# Substitutions in a minibinder against an albicidin resistance protein

The target is a bacterial albicidin resistance protein, possibly just one domain of it. Its binding site is a largely helical surface where hydrophobic patches lie among charged side chains, bordered by a histidine-bearing loop.

Target sequence: MFEKYYTPEQRAQLAKRAEALGEERIREVEAEWPRLMEAVRAEMEKGTDPSAPRVQALARRWEALVEEFTGSDPGIEASLRRMYEQETTVHGINTASVRAMGEYIERALVADREEK

Starting binder, 93 residues: SMADLTEKQRNMLIKNAKRIAKEAKESDDKSEDIKKLPKLLEKLVELFKNLEASFEEVMEVAEEAAEKAKNNEKLAWPVMMLVFDFEAFVAAN

Co-folded model of the target and the binder:
Amino acid sequence: MFEKYYTPEQRAQLAKRAEALGEERIREVEAEWPRLMEAVRAEMEKGTDPSAPRVQALARRWEALVEEFTGSDPGIEASLRRMYEQETTVHGINTASVRAMGEYIERALVADREEK
Amino acid sequence: SMADLTEKQRNMLIKNAKRIAKEAKESDDKSEDIKKLPKLLEKLVELFKNLEASFEEVMEVAEEAAEKAKNNEKLAWPVMMLVFDFEAFVAAN
Repeated sequence: MFEKYYTPEQRAQLAKRAEALGEERIREVEAEWPRLMEAVRAEMEKGTDPSAPRVQALARRWEALVEEFTGSDPGIEASLRRMYEQETTVHGINTASVRAMGEYIERALVADREEK
Repeated sequence: SMADLTEKQRNMLIKNAKRIAKEAKESDDKSEDIKKLPKLLEKLVELFKNLEASFEEVMEVAEEAAEKAKNNEKLAWPVMMLVFDFEAFVAAN
């Protein structure tokens, strides 16, 4: 799976980031990430406009967590997107709901930039 | 094999797996899958310590842990990240 989506350089960068983040990375996925996704999912189910301040706040939080994972590398972010677009599951995680949330968050980030 | 990873990488995997196992034991999720998850993660810890363990053997147990965790989002994400980090370390070496 990994070799299909990530270049050798990207794989080395991801390994270095995993080493640098250590326990903090696990703590985030144990608490913050599930809470964030629950909140995003709730707003999507309500049909909340992505421009709403509370969705904007969720989107900035989501972006920060993804950037922590990817090191803000656009190539790694693209590879991560492709993996979740092309796989039905990633180690037990259902990708369809993650893609839907990601698209909603992108609309919120775009709306935020347009207001400025 | 696990000997191909650095000591730092192996220690990180061990530490993270132990933390997730503790969280699974303390979970209020009473499903049979979650009840089985701590033992699978403890088995994975022992495989991470075993320098002779093949990556295939480790991945098999890791994927089983991911399957047991999949319906509990609070545990599914940490387990997914653990398996993902293992793959990244394998691919980097």

The structures and binding effects described here may look plausible, but all were computed and none measured.

At the start, the binder's helix 4 lay across the target's hydrophobic residues, from F2 to W33. Helix 1 faced the target's acidic E19, E23 and E30, and helix 3 met the target loop around H91. Each variant was made from the best design so far and compared with it.

## F84I

The binder's F84, on helix 4, sat among the target's F2, Y6, L14, F69 and M83. With isoleucine there, predicted binding was much weaker. The complex could not be placed reliably, leaving no contacts to interpret. Isoleucine is shorter and branches near the backbone, so it may have fitted this cluster poorly. F84 stayed.

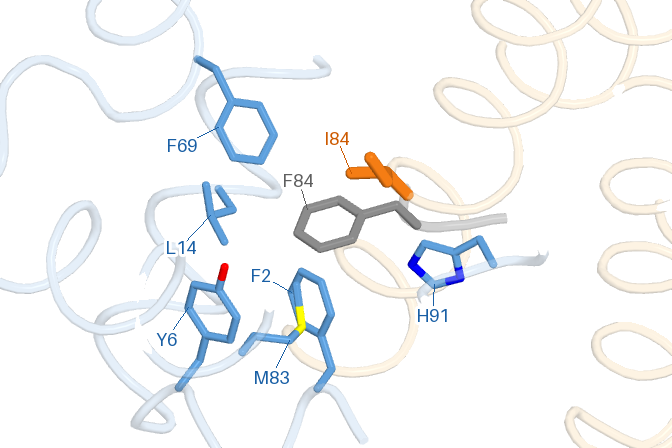
F84I beside target F2, Y6, L14, F69 and M83, with the old side chain gray, the new one orange and target residues blue. Dashes in these pictures mark polar contacts in a single prediction; the discussion ignores those that don't recur across predictions.

## V83I

The neighboring binder residue, V83, rested against the target's H91. Predicted affinity rose with isoleucine, and this became the best design so far. I83 still met H91, while the binder's R19 picked up a contact with target E23. The extra methylene probably covered the histidine ring a little better.

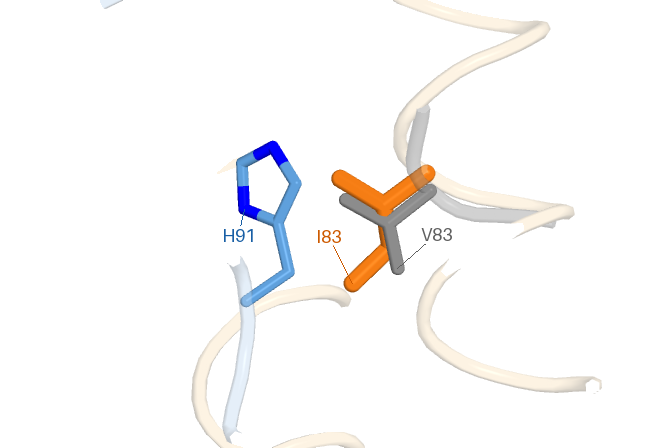
V83I next to target H91.

## F84T

With I83 in place, the binder's F84 was exchanged for threonine within its cluster of target side chains. The predicted effect was positive, and T84 was carried forward.

Threonine kept F2 and F69 but gave up Y6, L14 and M83. Elsewhere, binder W77 reached target P34, M81 reached target E30, and E87 gained a hydrogen bond to the backbone of target M1, while helix 1 shed some contacts. A small residue may have let helix 4 settle differently. Yet isoleucine is also smaller than phenylalanine and had fared badly, albeit beside V83, so simply removing the ring is not the explanation.

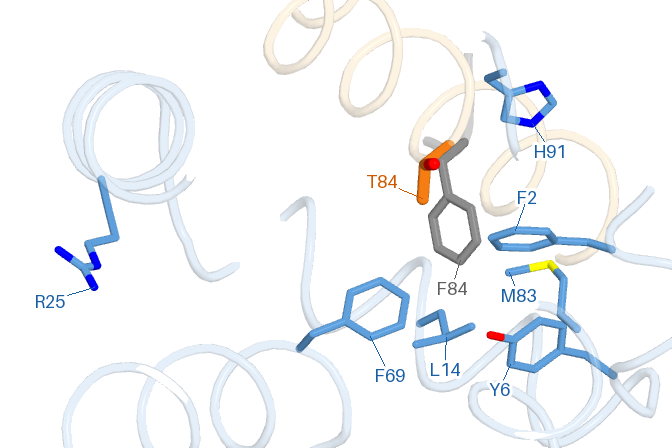
F84T among target F2, Y6, L14, R25, F69 and M83.

## K74N

K74, in the binder loop before helix 4, only grazed the target's P34. Asparagine left predicted binding essentially unchanged. It brushed the proline just as lightly, suggesting that neither side chain contributed much, and K74 was retained.

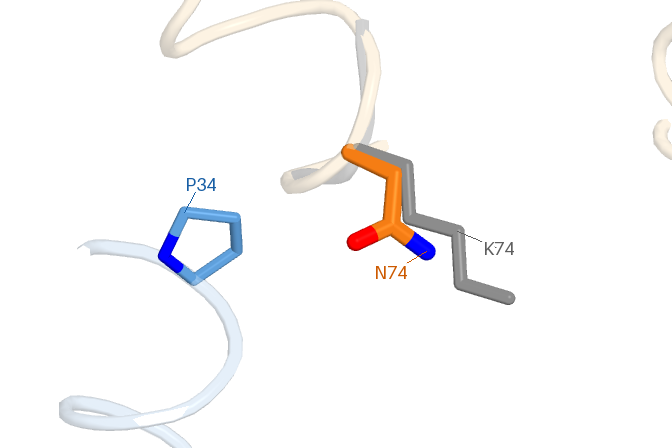
K74N near target P34.

## M80F

On helix 4, the binder's M80 leaned against H91 and I93 of the target loop. Predicted affinity fell steeply with phenylalanine, and no dependable bound arrangement emerged. A rigid ring may have been hard to accommodate in these surroundings, where flexible methionine could adapt. The substitution was set aside.

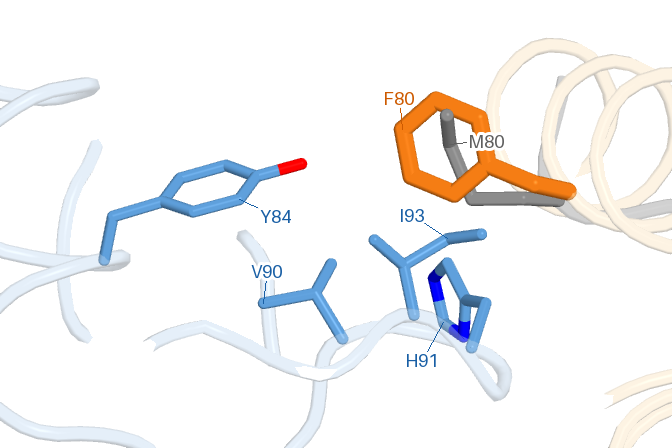
M80F with target Y84, V90, H91 and I93.

## W77M

The binder's W77, near the start of helix 4, spread across the target's W33, P34, M37 and I93. Methionine had a strongly negative predicted effect, and the binder's position became uncertain. In this design the broad indole may have supplied coverage that a slender chain could not, so W77 remained.

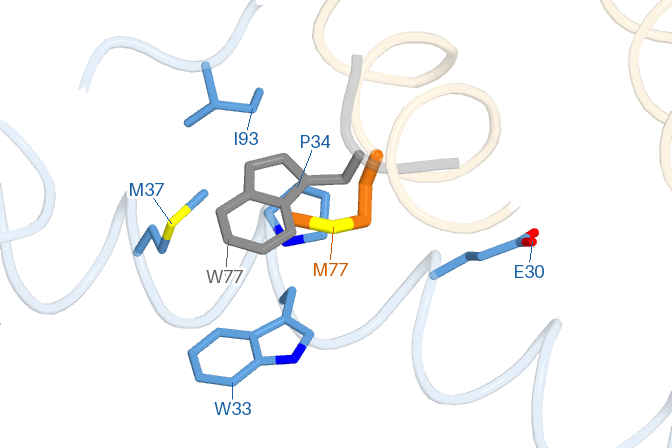
W77M with target E30, W33, P34, M37 and I93.

## A91W

At the far end of helix 4, the binder's A91 touched target R11. Predicted binding was weaker with tryptophan, which was not kept. The new ring met both R11 and target E3, but contact gained at this charged rim perhaps did not repay the cost of fitting a bulky, partly exposed group.

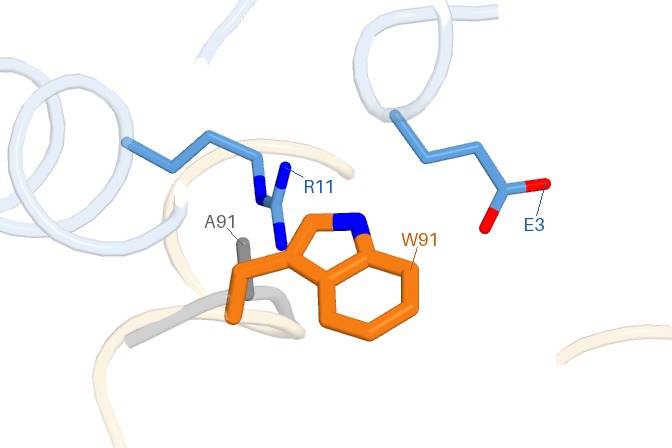
A91W beside target E3 and R11.

## F89V

The binder's F89 lay over A15, A18 and E19 on a target helix. Valine lowered predicted affinity, so F89 stayed. V89 lost A18 and merely skimmed A15 and E19. Alanines leave a shallow surface, which a large ring can probably cover better than a short branched chain.

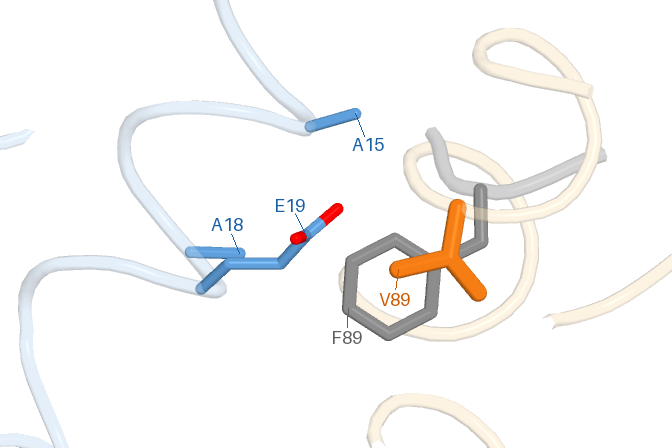
F89V over target A15, A18 and E19.

## A66Q+W77P+E87I

The binder's A66 touched target H91, and W77 covered the patch around target W33. Binder E87 hydrogen-bonded to H91 and to the backbone of target M1 and F2. Changing all three made predicted binding far weaker, with no trustworthy model of the complex, and none was kept. Proline removes the indole, isoleucine cannot make glutamate's hydrogen bonds, and glutamine adds bulk near the loop. Any of these could have been responsible.

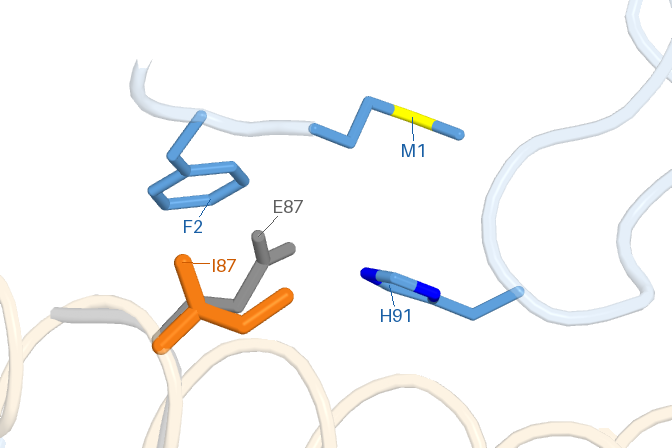
E87I with target M1, F2 and H91, the variant laid onto the earlier design's pose.

## I83N

Binder I83, lying against target H91, was replaced by asparagine. The predicted effect was negative, and I83 was retained. Asparagine still touched the histidine, so the difference probably lay in the quality of that contact. Together with the valine comparison, this suggested a preference for ample nonpolar surface against the ring.

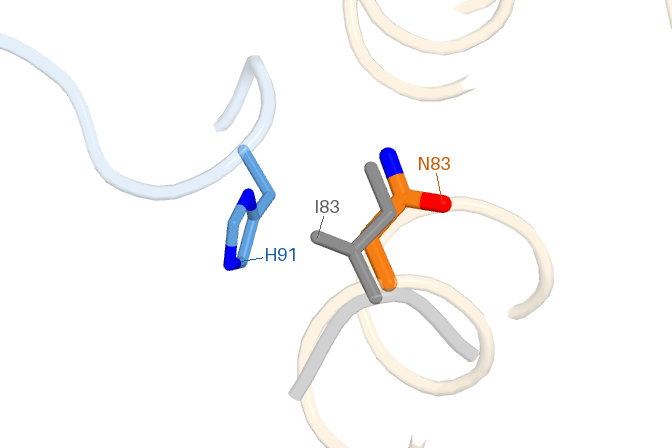
I83N next to target H91.

## E63L

From helix 3, the binder's E63 formed a hydrogen bond to target H91. Leucine sent predicted affinity down sharply, and no credible docking was found. Having no polar side-chain atoms, it could not replace that bond, which may have helped to position the target loop. E63 stayed.

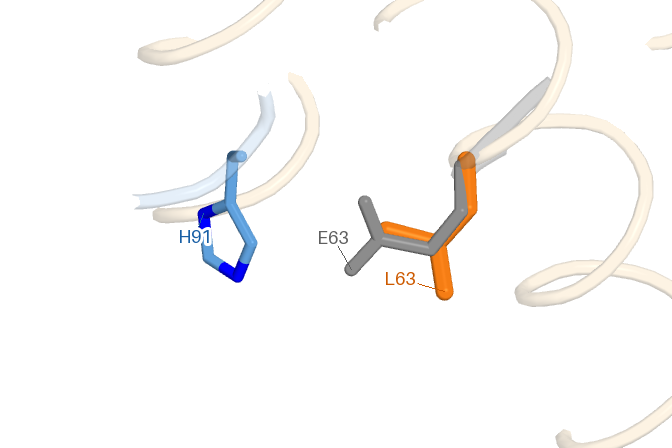
E63L facing target H91.

## K15P

The binder's K15, within helix 1, made a salt bridge with target E23. Predicted binding became much weaker with proline, which was discarded. P15 still touched E23, but the charge pair was gone, and new contacts from binder M12, W77 and M81 did not compensate. Proline also lacks a backbone amide hydrogen, so helix strain may have compounded the loss.

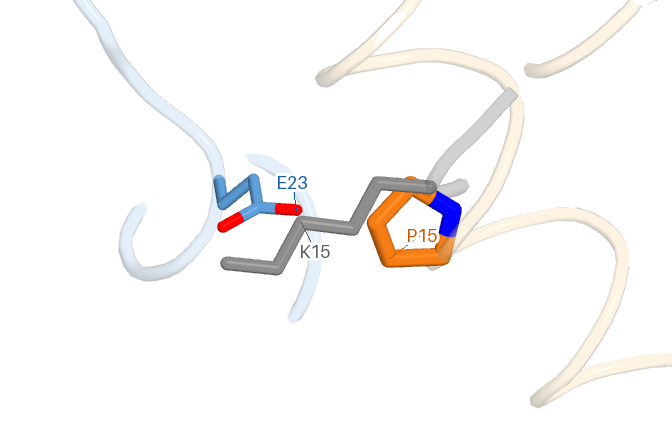
K15P opposite target E23.

## N16R

One position along, the binder's N16 made only glancing contact with target E23 and I26. Arginine produced a large rise in predicted affinity and gave a new best design so far. R16 lay against I26 and formed a salt bridge with target E30, while binder D85 gained contact with target A18. Arginine seemed well matched to this spot, offering a long aliphatic stem to the isoleucine and a positive tip to an acidic surface.

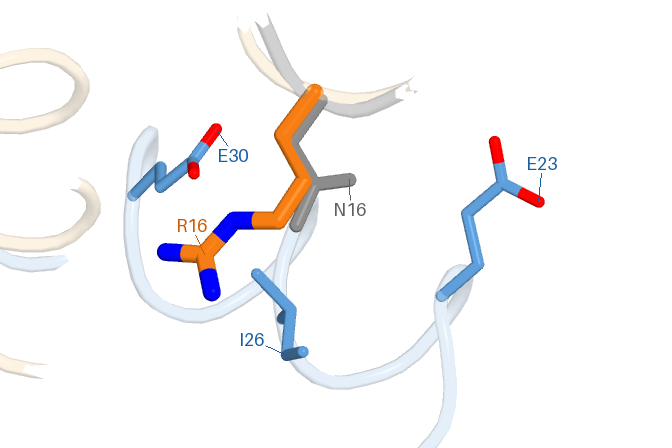
N16R with target E23, I26 and E30.

## K18E+W77M+M80F

The binder's K18, on helix 1, had no persistent contact with the target. Its W77 covered target W33, P34, M37 and I93, and its M80 met target V90, H91 and I93. With the three substitutions together, predicted binding was stronger, and all were carried forward.

E18 stayed clear of the target. M77 contacted E30, W33 and P34, while F80 kept the partners of M80. The R16 salt bridge disappeared, and binder E73 came near the similarly charged target E38.

W77M and M80F had each been very unfavorable alone. Perhaps shrinking one made room for enlarging the other, since they sit a helical turn apart and both originally touched I93. However, R16 and E18 were also absent from those earlier variants, so the gain cannot be assigned to any one substitution or pair.

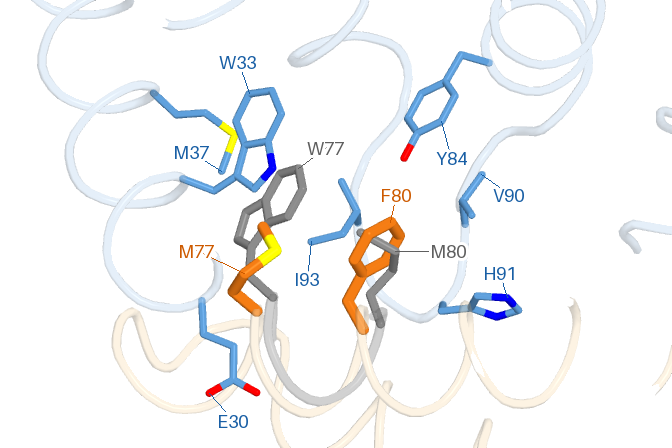
W77M and M80F with target E30, W33, M37, Y84, V90, H91 and I93.

## K8E

Binder K8, early in helix 1, lightly brushed target E19. Reversing its charge made no appreciable difference to predicted affinity. E8 had no lasting target contact, and binder M12 lost touch with E19. The position was probably too peripheral for its charge to matter, and K8 was left in place.

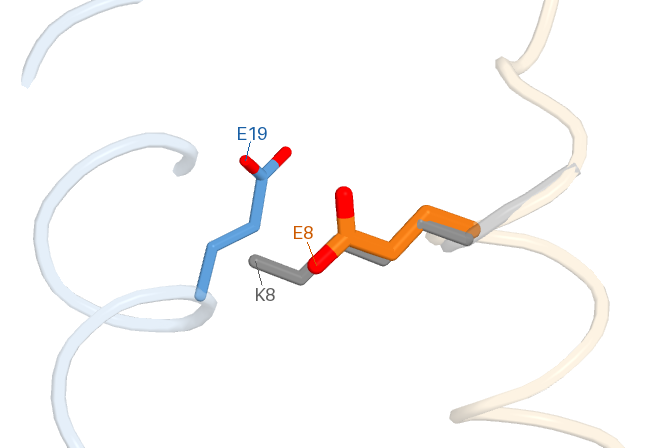
K8E near target E19.

## R16M

By now the binder's R16 rested on target I26 without its salt bridge. The predicted effect of methionine was nonetheless strongly negative, so arginine stayed. M16 made only faint contact with I26 and E30. Binder M12 shifted from target E19 to I26, and E63 lost its packing against target H91. Since both asparagine and methionine did worse than arginine, length combined with positive charge probably mattered, even without a fixed ion pair.

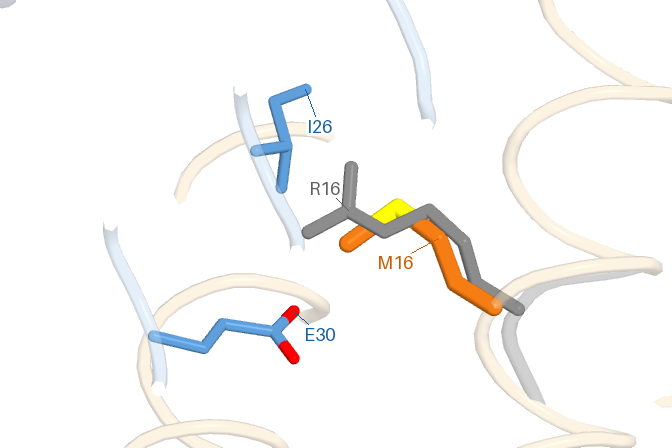
R16M with target I26 and E30.

## A66E

On helix 3, the binder's small A66 sat against target H91. Predicted affinity dropped markedly with glutamate, and A66 was kept. E66 still touched the histidine, but binder E63 lost both its hydrogen bond and its packing there, and K70 left target G92. A larger, charged residue probably disturbed the close approach of helix 3 to the loop.

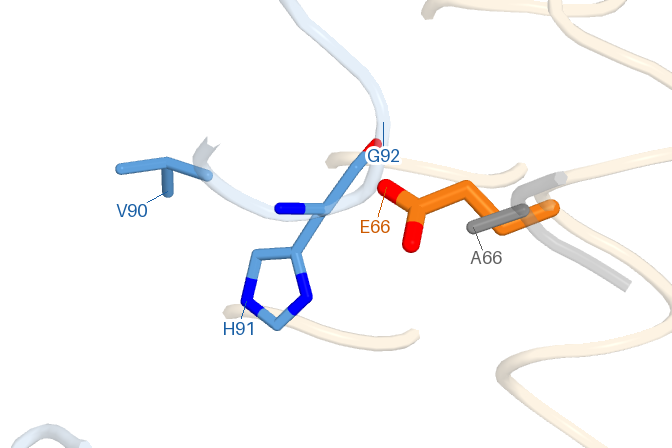
A66E beside target V90, H91 and G92.

## R19E+M59Y+E87I

Binder R19 formed a salt bridge with target E30 while lying near target R27, and M59 just reached target H91. Binder E87 linked H91 to the backbone of target M1 and F2. Predicted binding was far weaker for the triple variant, which had no reliable placement and was dropped. R19E would put one acid opposite another, E87I would remove hydrogen bonds, and M59Y would add a ring near the loop, but their contributions could not be separated.

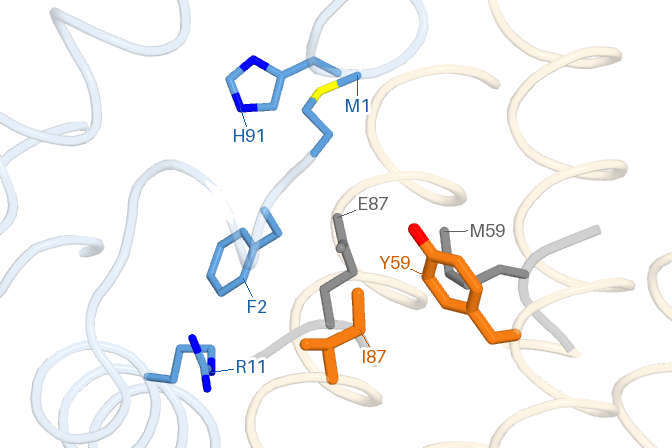
E87I and M59Y with target M1, F2, R11 and H91.

## E87K

Here the binder's E87 alone was changed, at the point where it hydrogen-bonded to target M1, F2 and H91. Lysine caused a large fall in predicted affinity and was not adopted. K87 still touched F2 and H91 but made none of those hydrogen bonds. Binder E63 lost packing against H91, although the salt bridge from R16 to target E30 returned. This position probably needed a hydrogen-bond acceptor, a role that neither lysine nor isoleucine can fill.

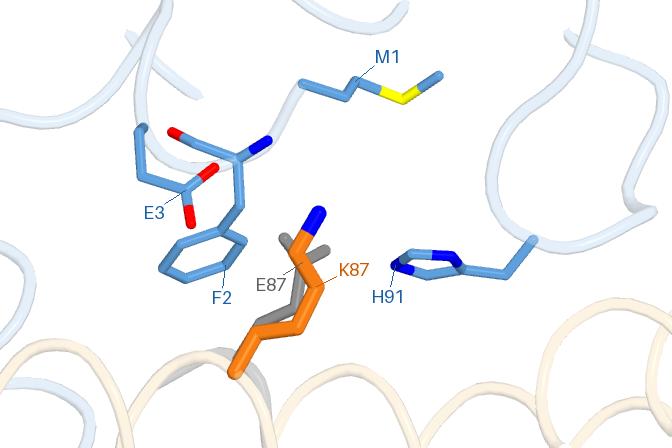
E87K with target M1, F2, E3 and H91.

## The final design

The best design overall carried N16R+K18E+W77M+M80F+V83I+F84T. Its predicted binding was much stronger than that of the starting binder, and its interface was modelled with confidence.

Final sequence: SMADLTEKQRNMLIKRAERIAKEAKESDDKSEDIKKLPKLLEKLVELFKNLEASFEEVMEVAEEAAEKAKNNEKLAMPVFMLITDFEAFVAAN

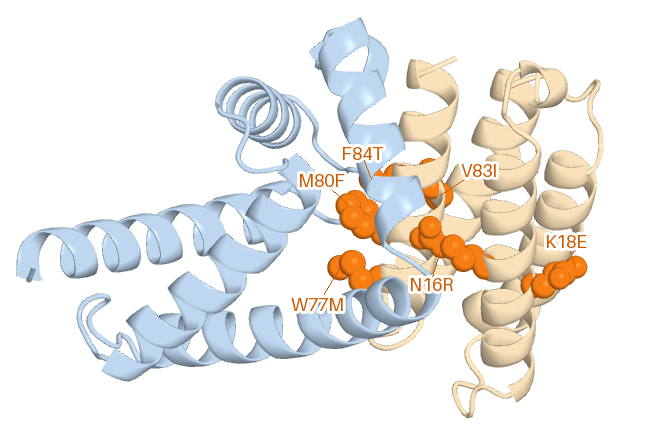
The final complex, with the target pale blue, the binder pale orange and side chains that differ from the start as orange spheres.

## What this target wants from a binder

The predictions favored a closely fitted mix of polar and nonpolar groups around target H91. On the binder, that meant glutamates at 63 and 87 for hydrogen bonds, a small alanine at 66 and isoleucine at 83. E87 also tied down the target's N-terminal backbone. Leucine at 63, glutamate at 66, asparagine at 83 and lysine at 87 all weakened predicted binding.

Along binder helix 4, fit appeared to matter more than bulk. The predictions preferred threonine at 84, against target F2 and F69, to phenylalanine, while isoleucine fared poorly. They favored a ring at 89 over the target's alanines, and alanine over tryptophan at 91. Positions 77 and 80 were best treated together, since M77 and F80 were favorable only in combination, in a design that also carried R16 and E18.

Facing the target's acidic E23 and E30, the predictions favored long, positive side chains on binder helix 1, particularly arginine at 16, which also covered target I26. K15 and R19 supplied salt bridges, though R19 was never changed alone. Proline at 15 and methionine at 16 were choices to avoid, whereas the substitutions tried at the peripheral binder positions 8 and 74 made little predicted difference.